# A nanobody against a HEPN AbiU2-like domain

Picture an arginine jutting from a helix, its positive charge just one turn from a run of glutamates. It marked the site we will explore on a HEPN AbiU2-like domain-containing protein from Gammaproteobacteria.

Here was the target: MAKHMLSGSNQKRYFARFYLEAIENMEHDESVINRKALLAAHRESCLFHLVGAYRCFIWEVANTYDEPYDGSTSLGEFLQQASDRGKSISELQRVYQLESNQGSWLNDMIRVWQQINQVNPQANSTPKEAVNLNAIEVRVMTDIDEFAQLHDWYNNLSNMIDEIRQLLSEW

And here was the starting nanobody: QVQLQESGGGLVQPGGSLRLSCAASGDTSDIFSVGWYRQSPGKQRELVATIGSLGGAYHVYSVKGRFTISRENAKNAWYLQMNSLKPEDTGVYYCHASLYNFGSSWGQGTQVTVSS

Structure prediction before any mutation:
Amino acid sequence: MAKHMLSGSNQKRYFARFYLEAIENMEHDESVINRKALLAAHRESCLFHLVGAYRCFIWEVANTYDEPYDGSTSLGEFLQQASDRGKSISELQRVYQLESNQGSWLNDMIRVWQQINQVNPQANSTPKEAVNLNAIEVRVMTDIDEFAQLHDWYNNLSNMIDEIRQLLSEW
Amino acid sequence: QVQLQESGGGLVQPGGSLRLSCAASGDTSDIFSVGWYRQSPGKQRELVATIGSLGGAYHVYSVKGRFTISRENAKNAWYLQMNSLKPEDTGVYYCHASLYNFGSSWGQGTQVTVSS
């Protein structure tokens, strides 16, 4: 068994995949009570595991360079600190450039995750009506095809992890 | 290793129908999900529909009600039935497989053109 099969990144990708399948099955199941709310909860759980897999993978790459990374600093700060110690982690520098690039899949994924996980969730950047505004806001905010977005993030994350692992195994 | 081959594309009038096929060979038991993607000229490849190993299917909003993804396990084949086609459906359609080992595979694509 490859060492990566036991990694936290792989475990979280398995979890995200289980939620993708659950969402697919639930979309057409008329017997599911409160299906819309349950789908929203499953989408958030899927995203939680995708971001978790990403963070575990950053640790995995940093550990290959014998640089400790625990997520207490931003990826940019970590990379600067490693550079100050004479270490250039080119794979993570490319990941950081992607994460910082507005419009990239990775930038979008992290931004959406941060919005969902705010303690004071997206306080009223637009005026809110009572309950109907909240319902309407959820509908408008979810006009994006959220499953397609999650599915694309899963595939892009998996491709990125596989490409970088391949590069590291050639060393 | 999984290889995918698409077929069934072509030229069709608006309102017409096409059925795309995707045949898989190799380690097909490793496939956990198959999706159809399309790429219009000058645009990025976008998801159209997916179907999972348990048969649950998802269709993006722009094709829901018009397109249907399905699979035939005995033939290791997946299909995209496209009805009520519109000019904006024009593009190259790709079959994509996600694997349990986290790998993926793409077909070479099949051209769909919707014009009068």

All structures and binding effects came from computer models, and none was measured. Numbering runs sequentially along each chain, without an antibody scheme.

The nanobody's CDR3 met that arginine, Arg17, while CDR2 faced the acidic stretch around the target's Glu24. Each trial altered the best design so far, which I'll call the template.

## G56Y

The G56Y variant's affinity was estimated to be lower than the template's. Gly56, in CDR2, had only grazed the target's Glu24. With tyrosine there, the complex could not be modelled reliably, so the cause stayed open.

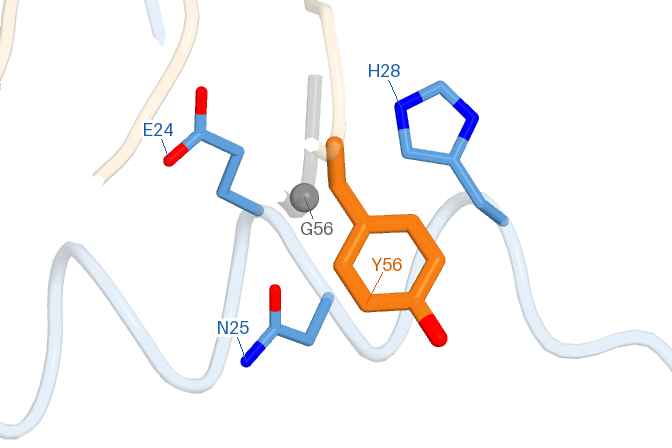
G56Y beside Glu24, Asn25 and His28, with the old side chain gray, the new orange and target residues blue. These views use one predicted model apiece and draw its polar contacts as dashes; the text counts only contacts that most of the models share.

## G52D

Modeling suggested that, upon G52D, the binder lost affinity. Gly52, also in CDR2, lay just within reach of the target's Glu24. No dependable pose emerged, but a side chain may have crowded this spot, and aspartate also brought like charges together.

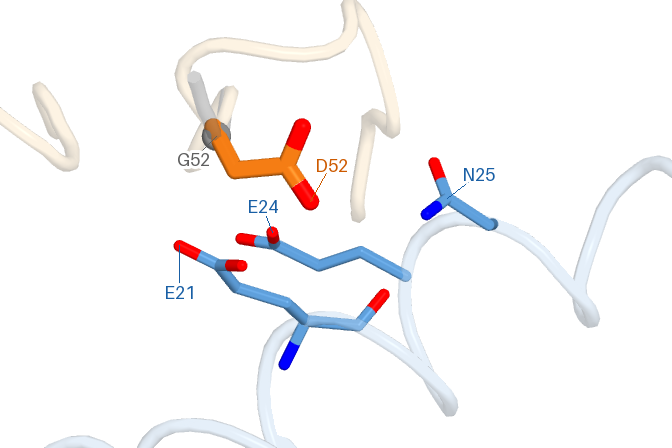
G52D overlaid on the template's pose, near target Glu21, Glu24 and Asn25.

## S53E

Following S53E, binding was predicted to weaken. CDR2's Ser53 had brushed the target's Glu21. The variant's placement was uncertain, though a longer, acidic side chain was plausibly unwelcome there.

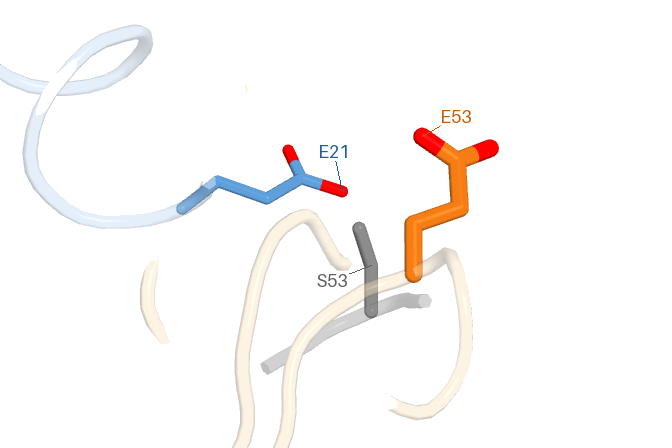
S53E beside target Glu21.

## Y100F

Y100F's estimated affinity fell below the template's. Tyr100, in CDR3, rested against the target's Arg17 and hydrogen-bonded to it through the backbone. Phenylalanine removed only a hydroxyl, yet left no trustworthy pose to explain the loss.

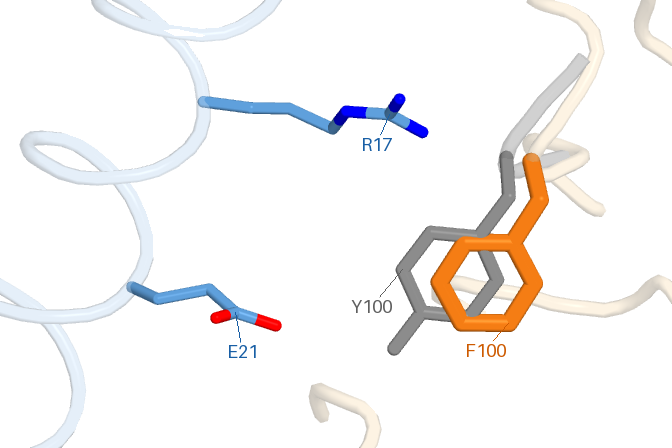
Y100F beside target Arg17 and Glu21.

## S33R + A57P

Upon S33R + A57P, the modelled binder lost affinity. Ser33 in CDR1 had skimmed the target's His151, and Ala57 in CDR2 its His28. Arginine added bulk and proline constrained the backbone, but with the pose unresolved, neither could be singled out.

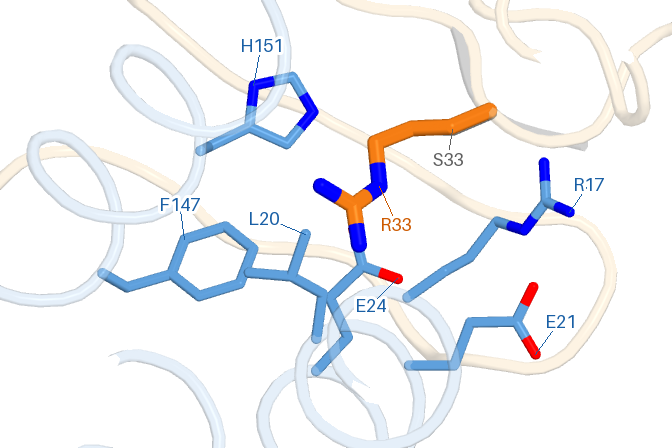
S33R overlaid on the template's pose, near target Arg17, Glu21 and His151.

## Y100K

Following Y100K, the target was expected to be bound better, and this became the template. Lysine kept the backbone hydrogen bond to the target's Arg17 but gave up the ring's packing. So why the gain? The contacts did not say. Perhaps a positive charge suited the acidic surroundings, though no salt bridge appeared.

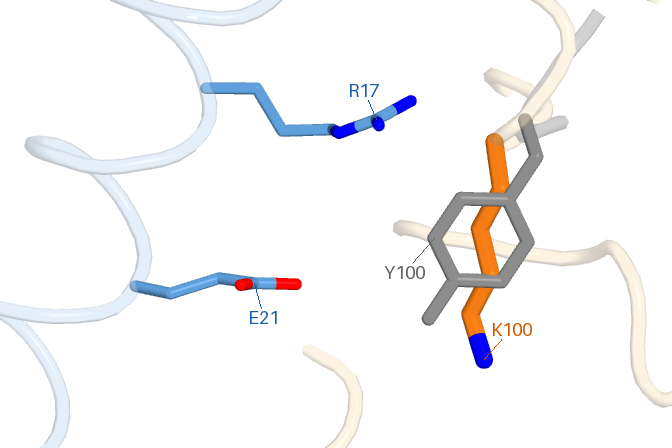
Y100K beside target Arg17 and Glu21.

## L54Y

The L54Y variant's affinity was estimated to be lower. Leu54, in CDR2, nestled against the target's Glu24 and Asn25, with a backbone hydrogen bond to Glu24. Tyrosine kept all this and reached Glu21 too. Notice that extra contact did not help; leucine's shape may simply have fitted better.

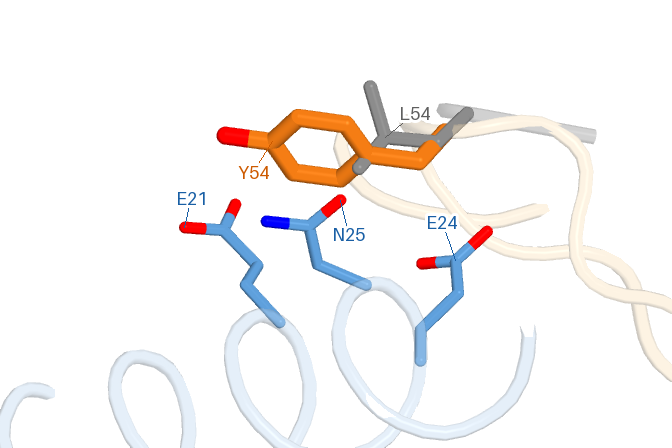
L54Y beside target Glu21, Glu24 and Asn25.

## G52K + Y58W

Modeling suggested a large loss of affinity upon G52K + Y58W. Gly52 had bordered the target's Glu24. CDR2's Tyr58 had hydrogen-bonded to the target's Glu27 and lain against Asp145, Phe147 and Ala148. Both substitutions added bulk, and either could have unsettled the pose, which became unreliable.

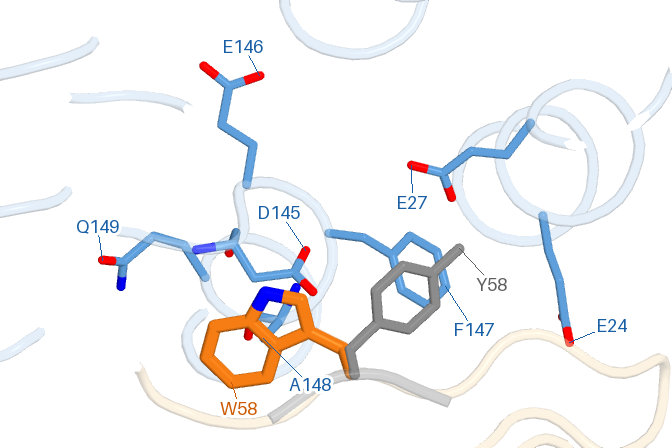
Y58W overlaid on the template's pose, near target Glu27, Asp145 and Phe147.

## Y58K

Following Y58K, binding was predicted to be far worse. You might expect lysine to suit the target's Glu27 and Asp145, but no convincing pose was found. Tyrosine probably offered something charge could not replace: a flat ring against Phe147, tipped with a hydroxyl for Glu27.

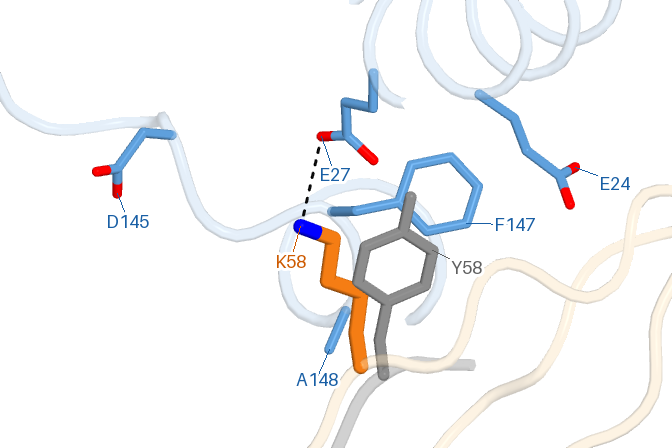
Y58K beside target Glu27, Asp145 and Phe147.

## Y58K + K100W

Estimated affinity for Y58K + K100W was far below the template's. Neither Tyr58's contacts nor Lys100's backbone bond to the target's Arg17 could be followed into a credible pose. Y58K had been costly alone, so we learned little about tryptophan, except that it offered no rescue.

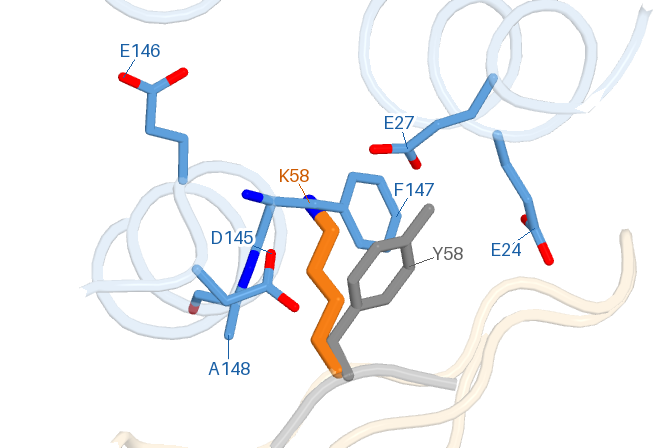
Y58K overlaid on the template's pose, near target Glu27, Phe147 and Ala148.

## G56Y + S98T

Upon G56Y + S98T, the modelled binder gained greatly in affinity, giving us a new template. Tyr56 kept glycine's backbone hydrogen bond to the target's Glu24 and laid its ring against Glu24 and His28. In CDR3, Thr98 preserved serine's hydrogen bond to the target's Asn155 and, a methyl group larger, also met Tyr154.

Elsewhere, framework Tyr61 gained contact with the target's Ile144 and Asp145, while CDR1's Phe32 withdrew from Leu20, His151 and Tyr154. Remember that G56Y alone had scored poorly before Lys100 arrived. Context evidently mattered, and neither substitution could claim sole credit.

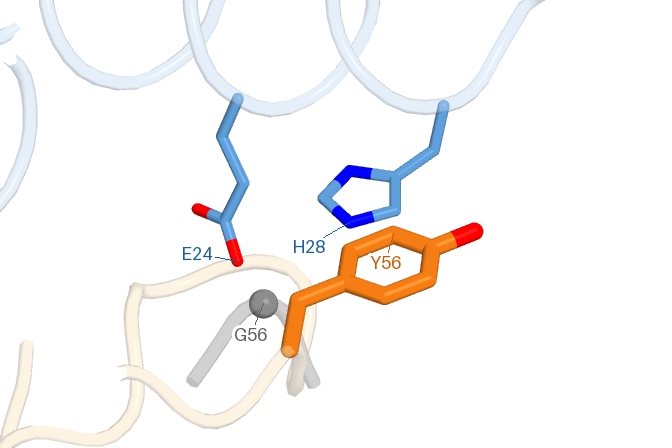
G56Y beside target Glu24 and His28.

## S53N + L54I

Following S53N + L54I, the target was expected to be bound far more weakly. Asn53 lost serine's hydrogen bonds to the target's Glu21 and Glu24, and Ile54 no longer reached Glu21. The binder's Phe32 regained the target's Leu20, but Ser33 lost its hydrogen bond to His151. Together, these modest changes apparently disturbed how the loops sat.

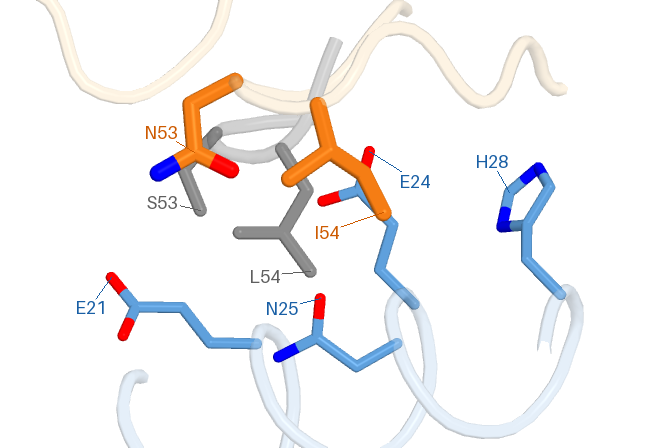
S53N + L54I beside target Glu21, Glu24 and Asn25.

## G52Y

The G52Y variant's affinity was estimated to be much lower. Gly52 now sat close to the target's Glu24, Phe147 and His151. Tyrosine yielded no reliable pose, just as aspartate had, suggesting too little room for a side chain.

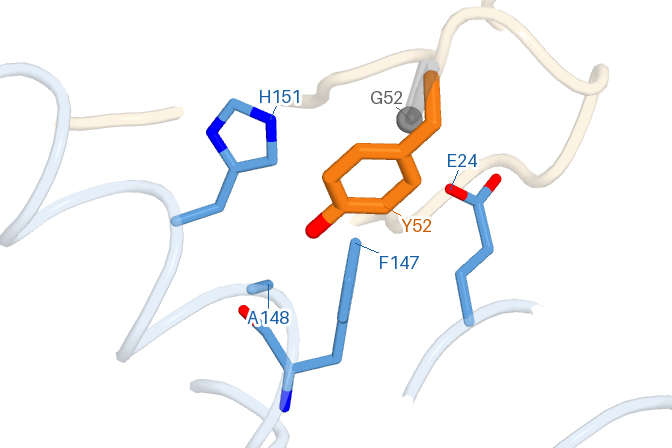
G52Y overlaid on the template's pose, near target Glu24, Phe147 and His151.

## Y56Q

Modeling suggested that Y56Q cost a great deal of affinity. Glutamine kept the contacts with the target's Glu24 but replaced ring packing against His28 with a hydrogen bond. In the framework, Trp106 gained a hydrogen bond to the target's Asn159, and Tyr61 lost its backbone bond to Asp143. In this template, the ring seemed worth more than a polar link.

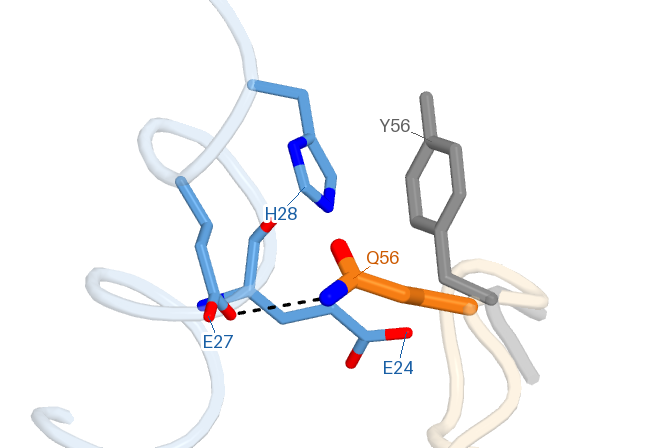
Y56Q beside target Glu24, Glu27 and His28.

## G52I + Y58L

Following G52I + Y58L, binding was predicted to be much poorer. Isoleucine added bulk where Gly52 approached the target's Phe147 and His151, and leucine lacked Tyr58's hydroxyl for Glu27. Without a secure pose, the two effects could not be separated.

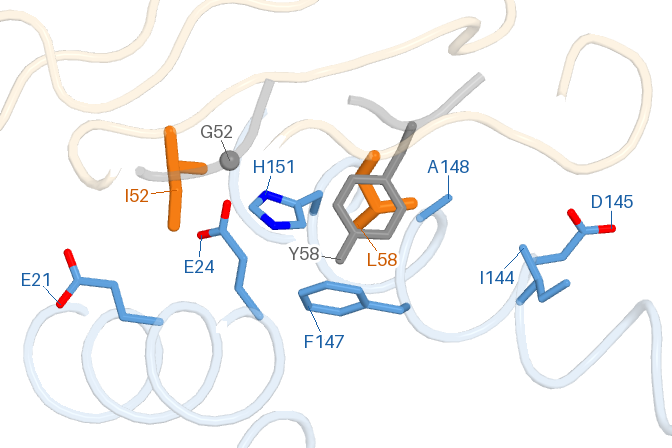
G52I + Y58L near target Glu24, Phe147 and His151.

## F102E

F102E's estimated affinity was lower than the template's. Phe102, in CDR3, had leaned on the target's Asn10, Arg13 and Tyr14, with a backbone hydrogen bond to Arg13. Glutamate hydrogen-bonded to Asn10 and formed a salt bridge with Arg165, but abandoned Arg13 and Tyr14. Polar bonds compete with water, and these probably could not repay the lost packing.

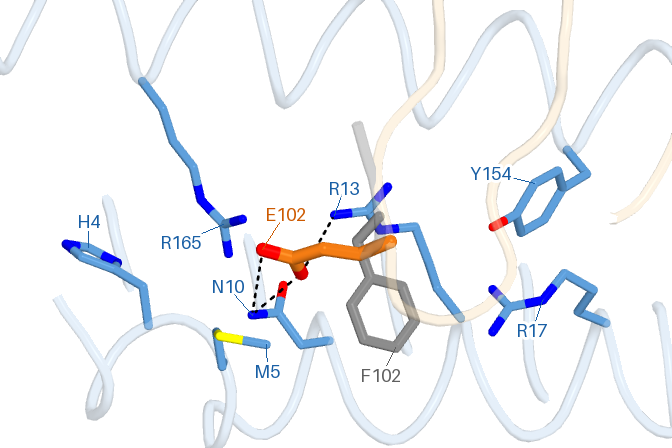
F102E near target Asn10, Arg13 and Arg165.

## S53N

Upon S53N, the modelled binder lost affinity. Asparagine retained serine's hydrogen bonds to the target's Glu21 and Glu24, so the contacts left this unexplained. The drop was smaller than with S53N + L54I, hinting that isoleucine had added to that loss.

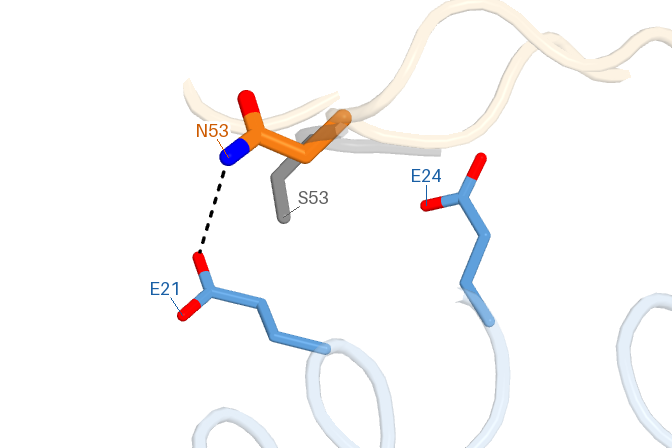
S53N beside target Glu21 and Glu24.

## What this target wants

The best design carried G56Y + S98T + Y100K. It had a confidently modelled interface and was predicted to bind far better than the starting nanobody.

Its sequence was: QVQLQESGGGLVQPGGSLRLSCAASGDTSDIFSVGWYRQSPGKQRELVATIGSLGYAYHVYSVKGRFTISRENAKNAWYLQMNSLKPEDTGVYYCHATLKNFGSSWGQGTQVTVSS

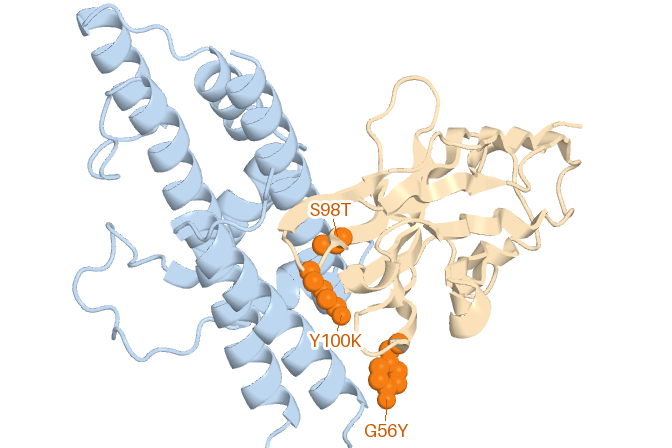
The final complex, with the target pale blue, the binder pale orange and side chains differing from the start as orange spheres.

So what should you take home? In CDR2, the predictions favored a close fit around the target's Glu24: glycine at 52, a small serine at 53 for Glu21, and leucine at 54 against Asn25. They favored tyrosine at 58 for Glu27 and Phe147, and tyrosine at 56 against His28, though the latter only alongside Thr98 and Lys100.

In CDR3, they favored lysine at 100, whose backbone held the target's Arg17, and phenylalanine at 102 against Arg13 and Tyr14. Threonine at 98 met Tyr154 and Asn155, but was never tested alone. Framework Tyr37 and Tyr61, never varied, extended the interface to the target's Asp152 and Asp143.

Above all, the predictions argued against adding a side chain at binder position 52, enlarging 53 or 54, putting acids near the target's glutamates, or trading the rings at 56, 58 and 102 for polar or charged side chains.